# Fitting a minibinder to a bacterial DUF3560 protein

A phenylalanine on a target helix, where several binder side chains meet, is the landmark of this site on a bacterial DUF3560 domain-containing protein. The structures and outcomes here are all model predictions, and experiments might show otherwise.

Target sequence: MNSYEAKQEARRQRYLDRADQARQEFEDTHERAHKMAEAIPFGQPILVGHHSEKRDRNYRGRIHDTFGRAFAALEKAEHYKDKAASVGHGGISSDDPDALQKLRAKLAEMENSQALMKAANQTIRRHKTDEARIAALVPLGFTEAQALDLIKPDYIGRVGYAPFTLSNHNANMRRVKERIAELEHAATRQHKEEQAEGYTYREDPEENRVMFIFDGKPAENVRQLLKSHGFKWSPTRGAWVRQITGNALFAARCVRQGLAELSA

Starting minibinder, 80 residues: MDIYAFLNIKIPVKMTEKQIKEYFDDYLLYLKSEYIFKVATGKVSEEEKDEAKRVVYAINNEPEELFKKLLKIVKEKAKQ

Co-folded model of the target and the binder:
Amino acid sequence: MNSYEAKQEARRQRYLDRADQARQEFEDTHERAHKMAEAIPFGQPILVGHHSEKRDRNYRGRIHDTFGRAFAALEKAEHYKDKAASVGHGGISSDDPDALQKLRAKLAEMENSQALMKAANQTIRRHKTDEARIAALVPLGFTEAQALDLIKPDYIGRVGYAPFTLSNHNANMRRVKERIAELEHAATRQHKEEQAEGYTYREDPEENRVMFIFDGKPAENVRQLLKSHGFKWSPTRGAWVRQITGNALFAARCVRQGLAELSA
Amino acid sequence: MDIYAFLNIKIPVKMTEKQIKEYFDDYLLYLKSEYIFKVATGKVSEEEKDEAKRVVYAINNEPEELFKKLLKIVKEKAKQ
């Protein structure tokens, strides 16, 4: 498992942990509301004007509020399960030479999906019968089976796409847009080459490499300096190289300083 | 777990429509909550799932129609 995959799995697990916490809160809160409701038989009147009226109305209000908190916890649990299910979008590595093109294609697919989900929910709201809903959903691109499935209520009475499904999907699209912007910015880095005493320093955005080039095999102390900052020998390039990152550029500055000290 | 099982609760003395509505609304919240809980915890058959979905949907979307039907039943019992 590479570093990227480990970070995505950790994020997925954090969402699952939050879902489990919210699920436990739901069960505990519902049990409290259930026990409170059992203590007062339904159909028992509030005696208007009686000394207990305010206390009785307050207790019924607390039951109502406690059920409301249970529903909110259940929705939170489903929200985090949905977030966990969407972790690891695409698995597109920043090192992939086609990463930008693949991310742009993925974003276009996500934008189409978001628009479709919104249109489906609007269509469901505009029509009152199952027949009318199916007839209006099919032109949007749903099969009759998919449309039927979408308009059937779930266990909490919801039809269509859940609000958290739309909001979670939209947040994922923003994350993809941010990755695209980062890669576009990195791609605008300019080629930089400097001649120094005994070596050439190069930043090559097209190869995604920062390089040190020597006229022959450098001395042992120079090789150790390069290795200590994560540079590796590339026989193909005839150079000591690292991929361009902020850390690599900092390491390159350290190597250049160290080379200057050695030549002083 | 019938919506109109509410009427099986012994209702003391005459109640106004406002009082009936208050108690019926409380009953509907309780009933919806129990259905949602049973489905969410997996303690239901497939037939019970289908009933739960229909009842929860009706409570969420058609509460006035449920109350109108309740009042009809109450008025018919009063003619006995």
């Amino acid at each position: 498992m590479n570093s990227y995959e480990a970070k995505q799995e950790a994020r997925r697990q954090r969402y699952l942990d939050r879902a489990d916490q919210a699920r436990q809160e739901f069960e505990d809160t519902h049990e409290r509301a259930h026990k409170m409701a059992e203590a007062i038989p339904f159909g028992q009147p509030i005696l208007v004007g009686h000394h207990s009226e305010k206390r009785d109305r307050n207790y019924r209000g607390r039951i109502h509020d406690t059920f409301g908190r249970a529903f909110a916890a259940l929705e939170k649990a489903e929200h985090y399960k949905d977030k966990a299910a969407s972790v690891g979008h695409g698995g597109i590595s920043s090192d992939d030479p086609d990463a930008l093109q693949k991310l742009r294609a993925k974003l276009a697919e996500m934008e189409n999906s978001q628009a479709l989900m919104k249109a489906a929910n609007q269509t469901i709201r505009r029509h009152k019968t199952d027949e009318a809903r199916i007839a209006a959903l099919v032109p949007l691109g749903f099969t009759e089976a998919q449309a039927l499935d979408l308009i059937k209520p779930d266990y909490i009475g919801r039809v269509g796409y859940a609000p958290f499904t739309l909001s979670n999907h939209n947040a994922n699209m923003r994350r993809v847009k941010e990755r695209i912007a980062e890669l576009e910015h990195a791609a605008t880095r300019q080629h930089k080459e400097e001649q120094a005493e005994g070596y050439t320093y190069r930043e090559d955005p097209e190869e995604n490499r920062v390089m040190f080039i020597f006229d022959g095999k450098p001395a042992e102390n120079v090789r150790q300096l390069l290795k200590s900052h994560g540079f590796k020998w590339s026989p193909t390039r005839g150079a000591w190289v690292r991929q361009i990152t902020g850390n690599a550029l900092f390491a390159a500055r350290c190597v250049r300083q160290g080379l200057a000290e050695l030549s002083a | 777990m019938d919506i109109y099982a509410f009427l099986n609760i012994k209702i003391p003395v005459k109640m106004t429509e406002k009082q009936i509505k208050e108690y019926f609304d409380d009953y509907l919240l309780y009933l919806k909550s129990e259905y949602i809980f049973k489905v969410a915890t997996g303690k239901v058959s497939e037939e019970e799932k289908d009933e739960a979905k229909r009842v929860v949907y009706a409570i969420n979307n058609e509460p006035e129609e449920l109350f109108k039907k309740l009042l009809k039943i109450v008025k018919e019992k009063a003619k006995q």

That phenylalanine is the target's F71. Binder helix 2 runs past it, while helix 3 meets a target loop spanning K152 to V159. Each variant changes the binder and is compared with the baseline, the best design so far.

## Helix 2 and the neighboring target loop

What does D26E/V56W do, given that binder D26 forms a salt bridge with target R60 and binder V56 rests on target I156? It is predicted to diminish binding sharply, and no reliable complex emerges. A longer acid may misalign the bridge, or tryptophan may crowd the loop.

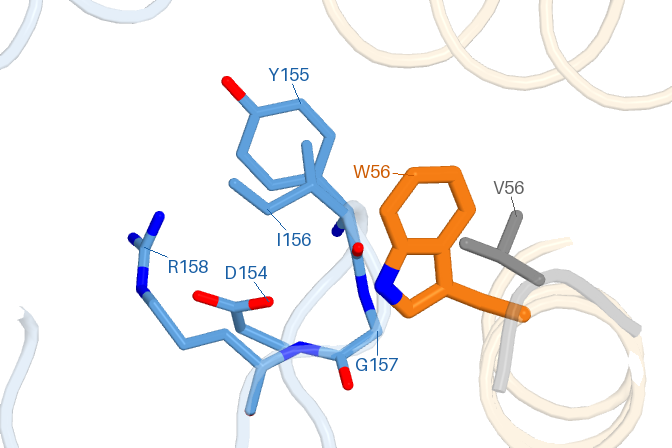
V56W overlaid on the baseline pose near target Y155, I156 and G157, with the old side chain gray, the new one orange and target residues blue. These views use one predicted model apiece and draw its polar contacts as dashes; only those that persist from model to model count as bonds in the text.

Binder P12 grazes target G43 and P45, and binder L29 lies against target H64, F67 and F71. How does P12A/L29R fare? It is far inferior by the score. Binder A12 makes no lasting contact, and R29 keeps only target H64. A charged group probably suits the two phenylalanines poorly, though the changes are not separated.

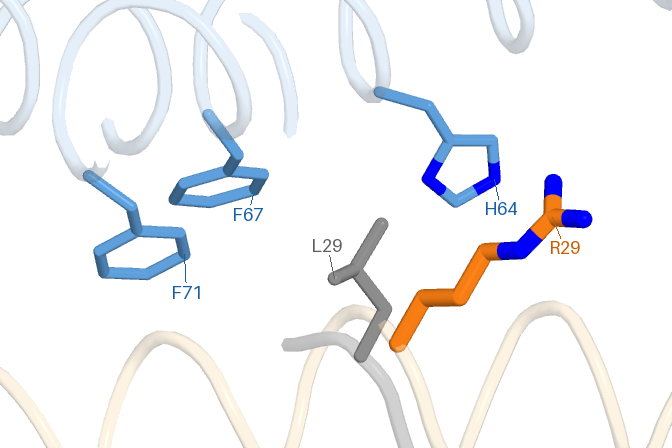
L29R beside target H64, F67 and F71.

What about D26Q/S33F? Binder D26 pairs with target R60, while binder S33 sits against target F67 and F71 and shares a backbone hydrogen bond with target H30. The variant is far inferior by the score, with no convincing placement. Glutamine gives up the charge pair, and phenylalanine may not fit between the helices.

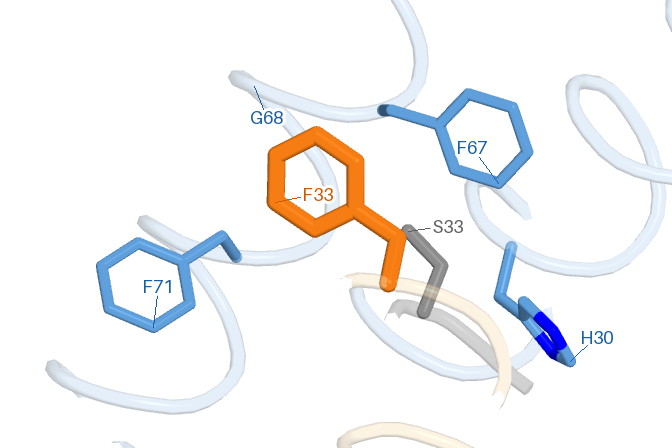
S33F among target H30, F67, G68 and F71.

Binder K32 leans on target F71, and binder N60 hydrogen-bonds to the backbone of target I156. What follows from K32R/N60S? The pair is predicted to diminish binding. R32 takes over the bond to I156, and S60 only brushes the loop. Binder positions 29 and 32 both lose their packing on F71, which may explain the cost.

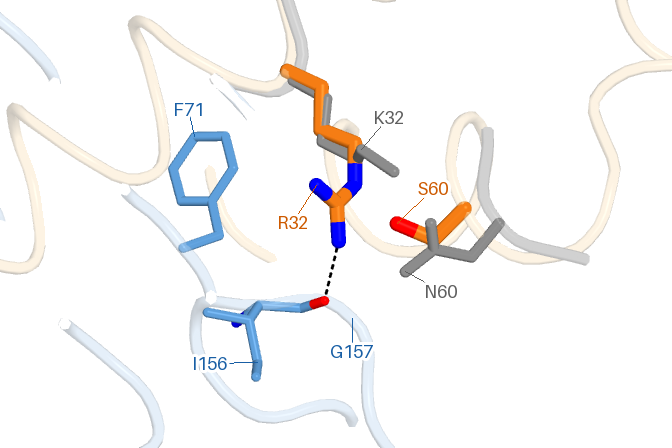
K32R/N60S with target F71, I156 and G157.

## The aromatic face

How does S33F/E48L compare, when binder S33 meets target H30, F67 and F71 and binder E48 has no regular partner? By the score it is far inferior, and its position on the target is uncertain. Since both variants carrying S33F behave this way, crowding at position 33 is the likely cause.

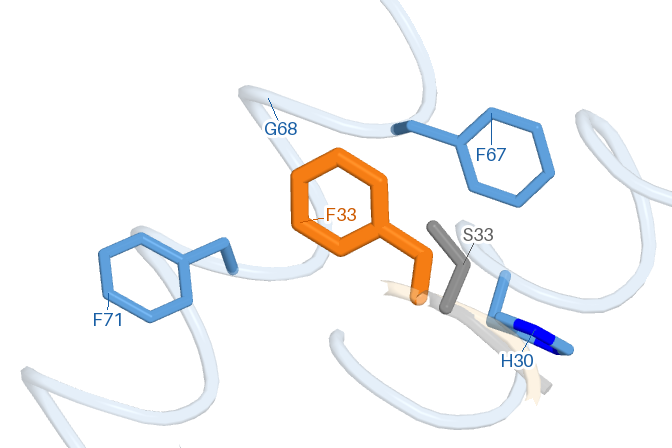
S33F facing target H30, F67, G68 and F71.

Binder Y30 covers target H34, A37 and F42, and binder F37 covers target F26, E27 and H30. What happens with Y30I/F37S? These changes are predicted to diminish binding. I30 merely skims target H34 and A37, and S37 retains only target H30. The smaller side chains probably cannot replace the broad surfaces of the rings.

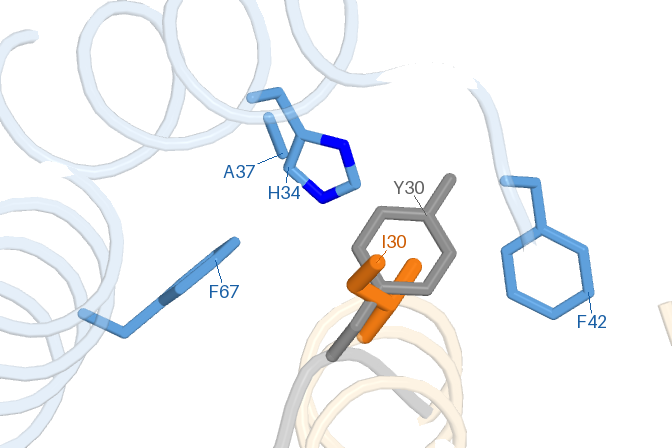
Y30I near target H34, A37, F42 and F67.

What comes of L29W/F37A, where the leucine touches target H64, F67 and F71 and the phenylalanine touches target F26, E27 and H30? The result is far inferior by the score and lacks a dependable bound structure. Tryptophan may overfill one spot while alanine leaves a gap at the other.

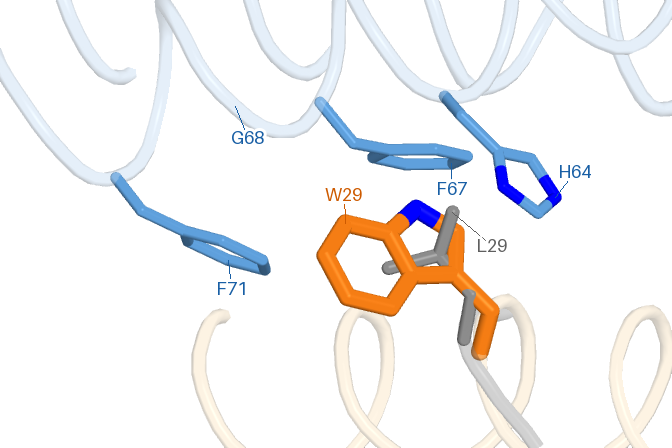
L29W beside target H64, F67, G68 and F71.

Binder F6, in a loop, has no stable target contact, whereas S33 faces target H30, F67 and F71. What is the effect of F6N/S33G? It is predicted to boost binding, and this variant becomes the baseline. N6 stays off the target, G33 only grazes the serine's partners, and binder I36 gains target F26. Removing the side chain may let helix 2 settle better, although F6N could also contribute.

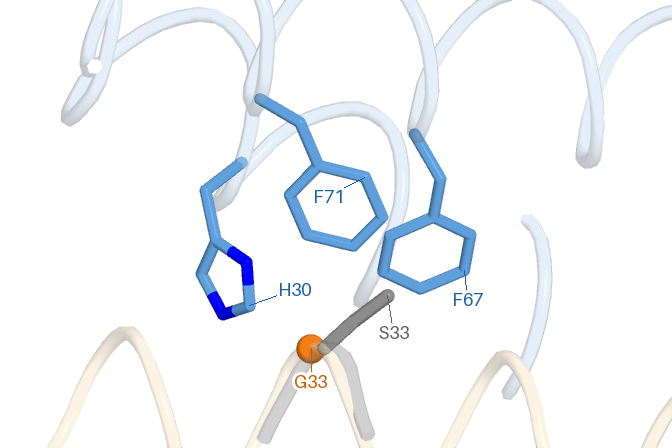
S33G with target H30, F67 and F71.

How does helix 2 respond to D26L/I36V/F37I/T41I? Binder D26 bonds to target R60 and H64, and I36 touches target F26, F71, Y155 and I156. Binder F37 covers target F26, E27 and H30, and T41 brushes target R23 and E27. The set is predicted to diminish binding greatly, leaving no trustworthy pose. Loss of the salt bridge and thinner hydrophobic packing are both plausible causes.

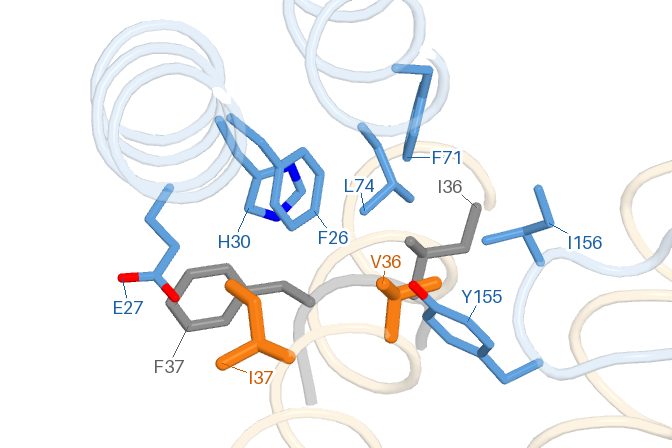
I36V/F37I among target F26, H30, F71, Y155 and I156.

## The flanks and the middle of the interface

Binder Y35 on helix 2 and R54, P63 and K75 on helix 3 hold no steady contact with the target. What does Y35L/R54Y/P63E/K75E bring? It is superior by the score, and all four changes enter the baseline. Only Y54 reaches the target, at P153, while binder Y23 gains contacts with target Q44 and P45. Aromatic rings often stack well on proline, which may help here, but no change is tested alone.

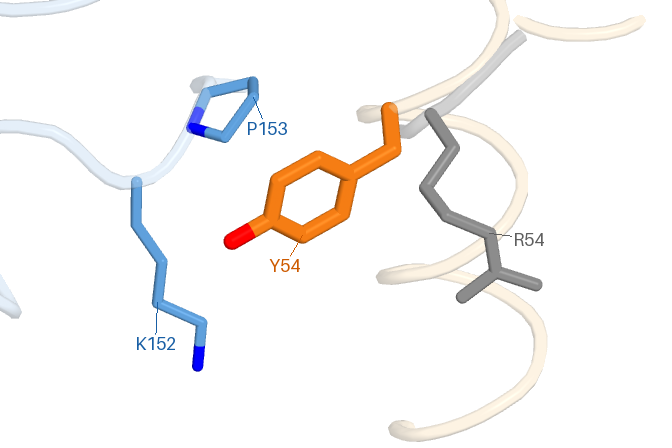
R54Y next to target K152 and P153.

What about Y30N/K32M/I36G/V56I? Binder Y30 lies on target H34, A37 and F42, and K32 on target F71. Binder I36 meets target F26, F71 and I156, and V56 meets target I156 and G157. This variant is far inferior by the score and cannot be placed with confidence. Asparagine and glycine remove much nonpolar surface, probably hollowing out the interface.

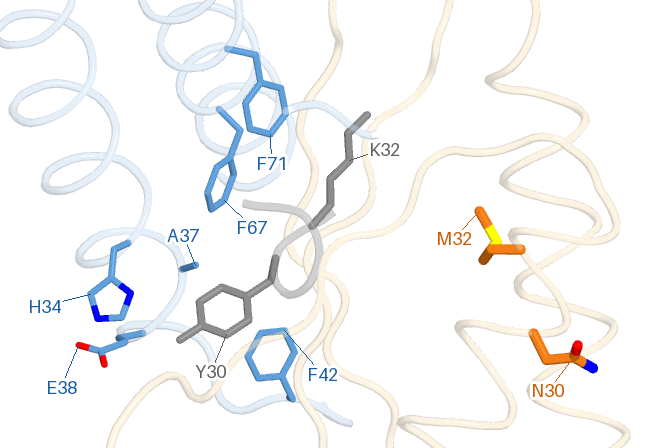
Y30N/K32M overlaid on the baseline pose near target H34, A37, F42 and F71.

Binder Q19 skims target P45, I46 and V48, and Y23 packs and hydrogen-bonds along target G43 to I46. Binder E34 bonds to target H30 and H34, and Y54 rests on target P153. Where does Q19N/Y23S/E34Y/Y54I lead? It is predicted to diminish binding severely, with no reliable complex. Serine may be too short to reach the loop, and tyrosine may not reproduce glutamate's bonds to the histidines.

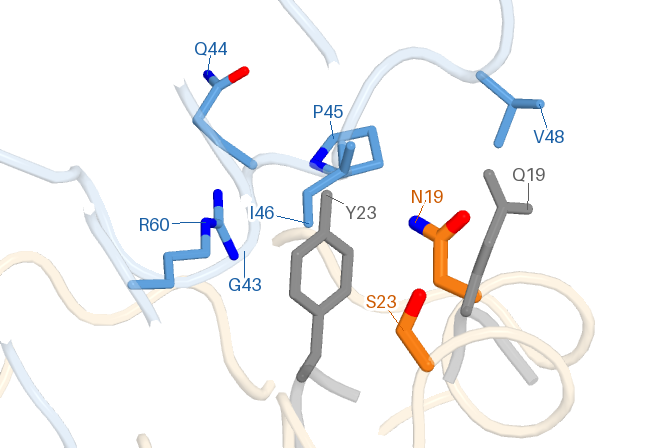
Q19N/Y23S overlaid on the baseline pose near target G43, Q44, P45 and I46.

What does P12I/K69E do, when neither binder P12 on helix 1 nor K69 on helix 3 consistently touches the target? The variant is superior by the score and becomes the baseline. Neither new residue makes a lasting contact, and binder Y23 loses its bond to the backbone of target Q44. The contacts do not explain the gain.

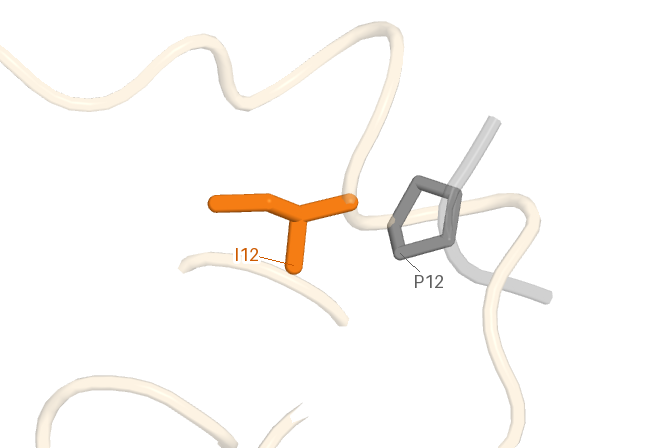
P12I, with no target residue close enough to draw.

## Helix 3 and the histidine patch

Binder K53 lies along target P153, D154 and Y155, while Y57 hydrogen-bonds to target R133 and touches target P153, G157 and V159. How does K53F/Y57A fare? It is predicted to diminish binding. F53 keeps the lysine's partners, but A57 loses R133 and V159, and binder I36 and V39 release the target loop. The missing tyrosine ring and hydroxyl seem the likelier cause.

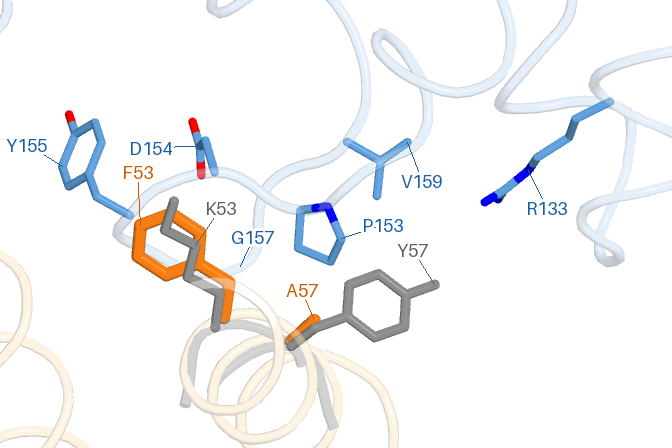
K53F/Y57A with target R133, P153, D154, Y155 and V159.

What results from Y4F/T16S/G33M/Y54N? Binder loop residues Y4 and T16 lack regular partners, G33 shares a backbone hydrogen bond with target H30, and Y54 rests on target P153. By the score, the variant is inferior. M33 keeps that bond and packs against target H30, F67 and F71, while N54 hardly reaches P153. Binder L29 and K32 lose target F71, and E34 loses its bond to target H30, suggesting that methionine gains contacts at its neighbors' expense.

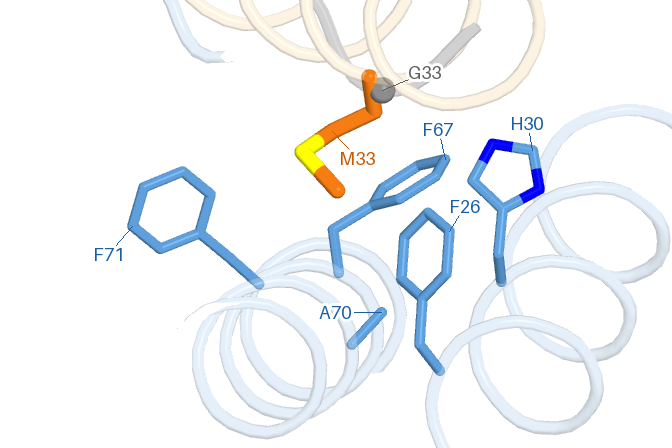
G33M among target F26, H30, F67 and F71.

Binder E22 forms a salt bridge with target R57, and Y30 covers target H34, A37, F42 and F67. Binder E34 bonds to target H30 and H34, and T41 touches target E27. What happens with E22D/Y30A/E34Q/T41R? The combination is predicted to diminish binding steeply, and no credible pose remains. Losing the tyrosine ring is a likely factor, and the shorter acid and neutral glutamine may weaken the polar contacts.

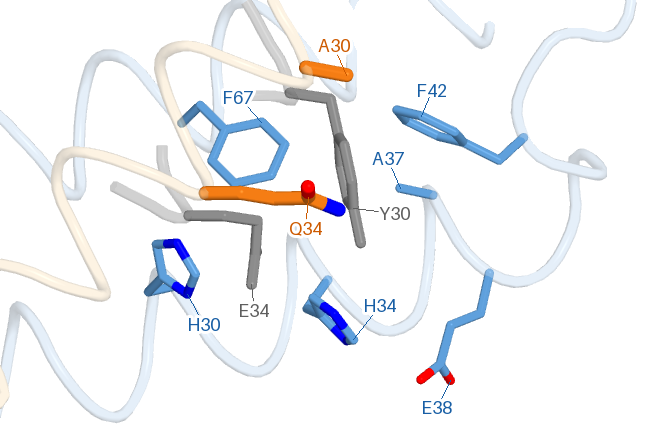
Y30A/E34Q near target H30, H34, A37 and F42.

## The whole interface

The best design carries F6N/P12I/S33G/Y35L/R54Y/P63E/K69E/K75E and is far superior to the start by the score.

Its sequence: MDIYANLNIKIIVKMTEKQIKEYFDDYLLYLKGELIFKVATGKVSEEEKDEAKYVVYAINNEEEELFKELLKIVEEKAKQ

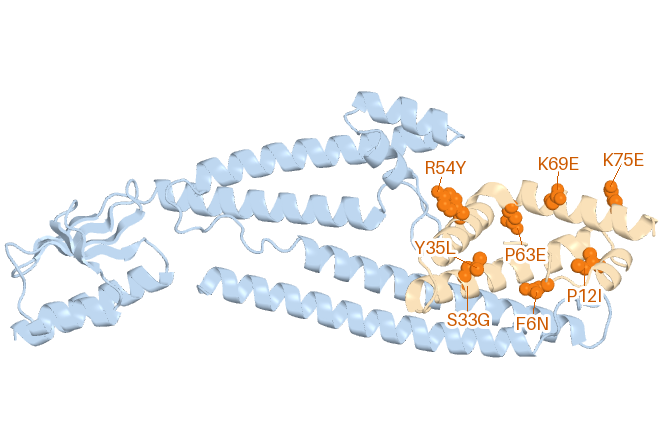
The final complex, with the target pale blue, the binder pale orange and side chains that differ from the start as orange spheres.

The predictions favor a hydrophobic stripe on binder helix 2, with aliphatic L29 and I36 and aromatic Y30 and F37 against the target's phenylalanines and histidines. Within that stripe, position 33 does best when tiny, with glycine preferred. Around it, the favored designs keep binder E22 and D26 opposite target R57 and R60, binder E34 at target H30 and H34, binder K32 on target F71, and binder Y23 by the target loop around G43.

On helix 3, the predictions favor tyrosines at 54 and 57 against target P153, a compact valine at 56, and asparagine at 60 to bond with the backbone of target I156.

They disfavor bulk at binder position 33, a charged or oversized residue at 29, replacement of D26, and trimming of the interface rings. Because every variant combines changes, these preferences for single positions remain inferences.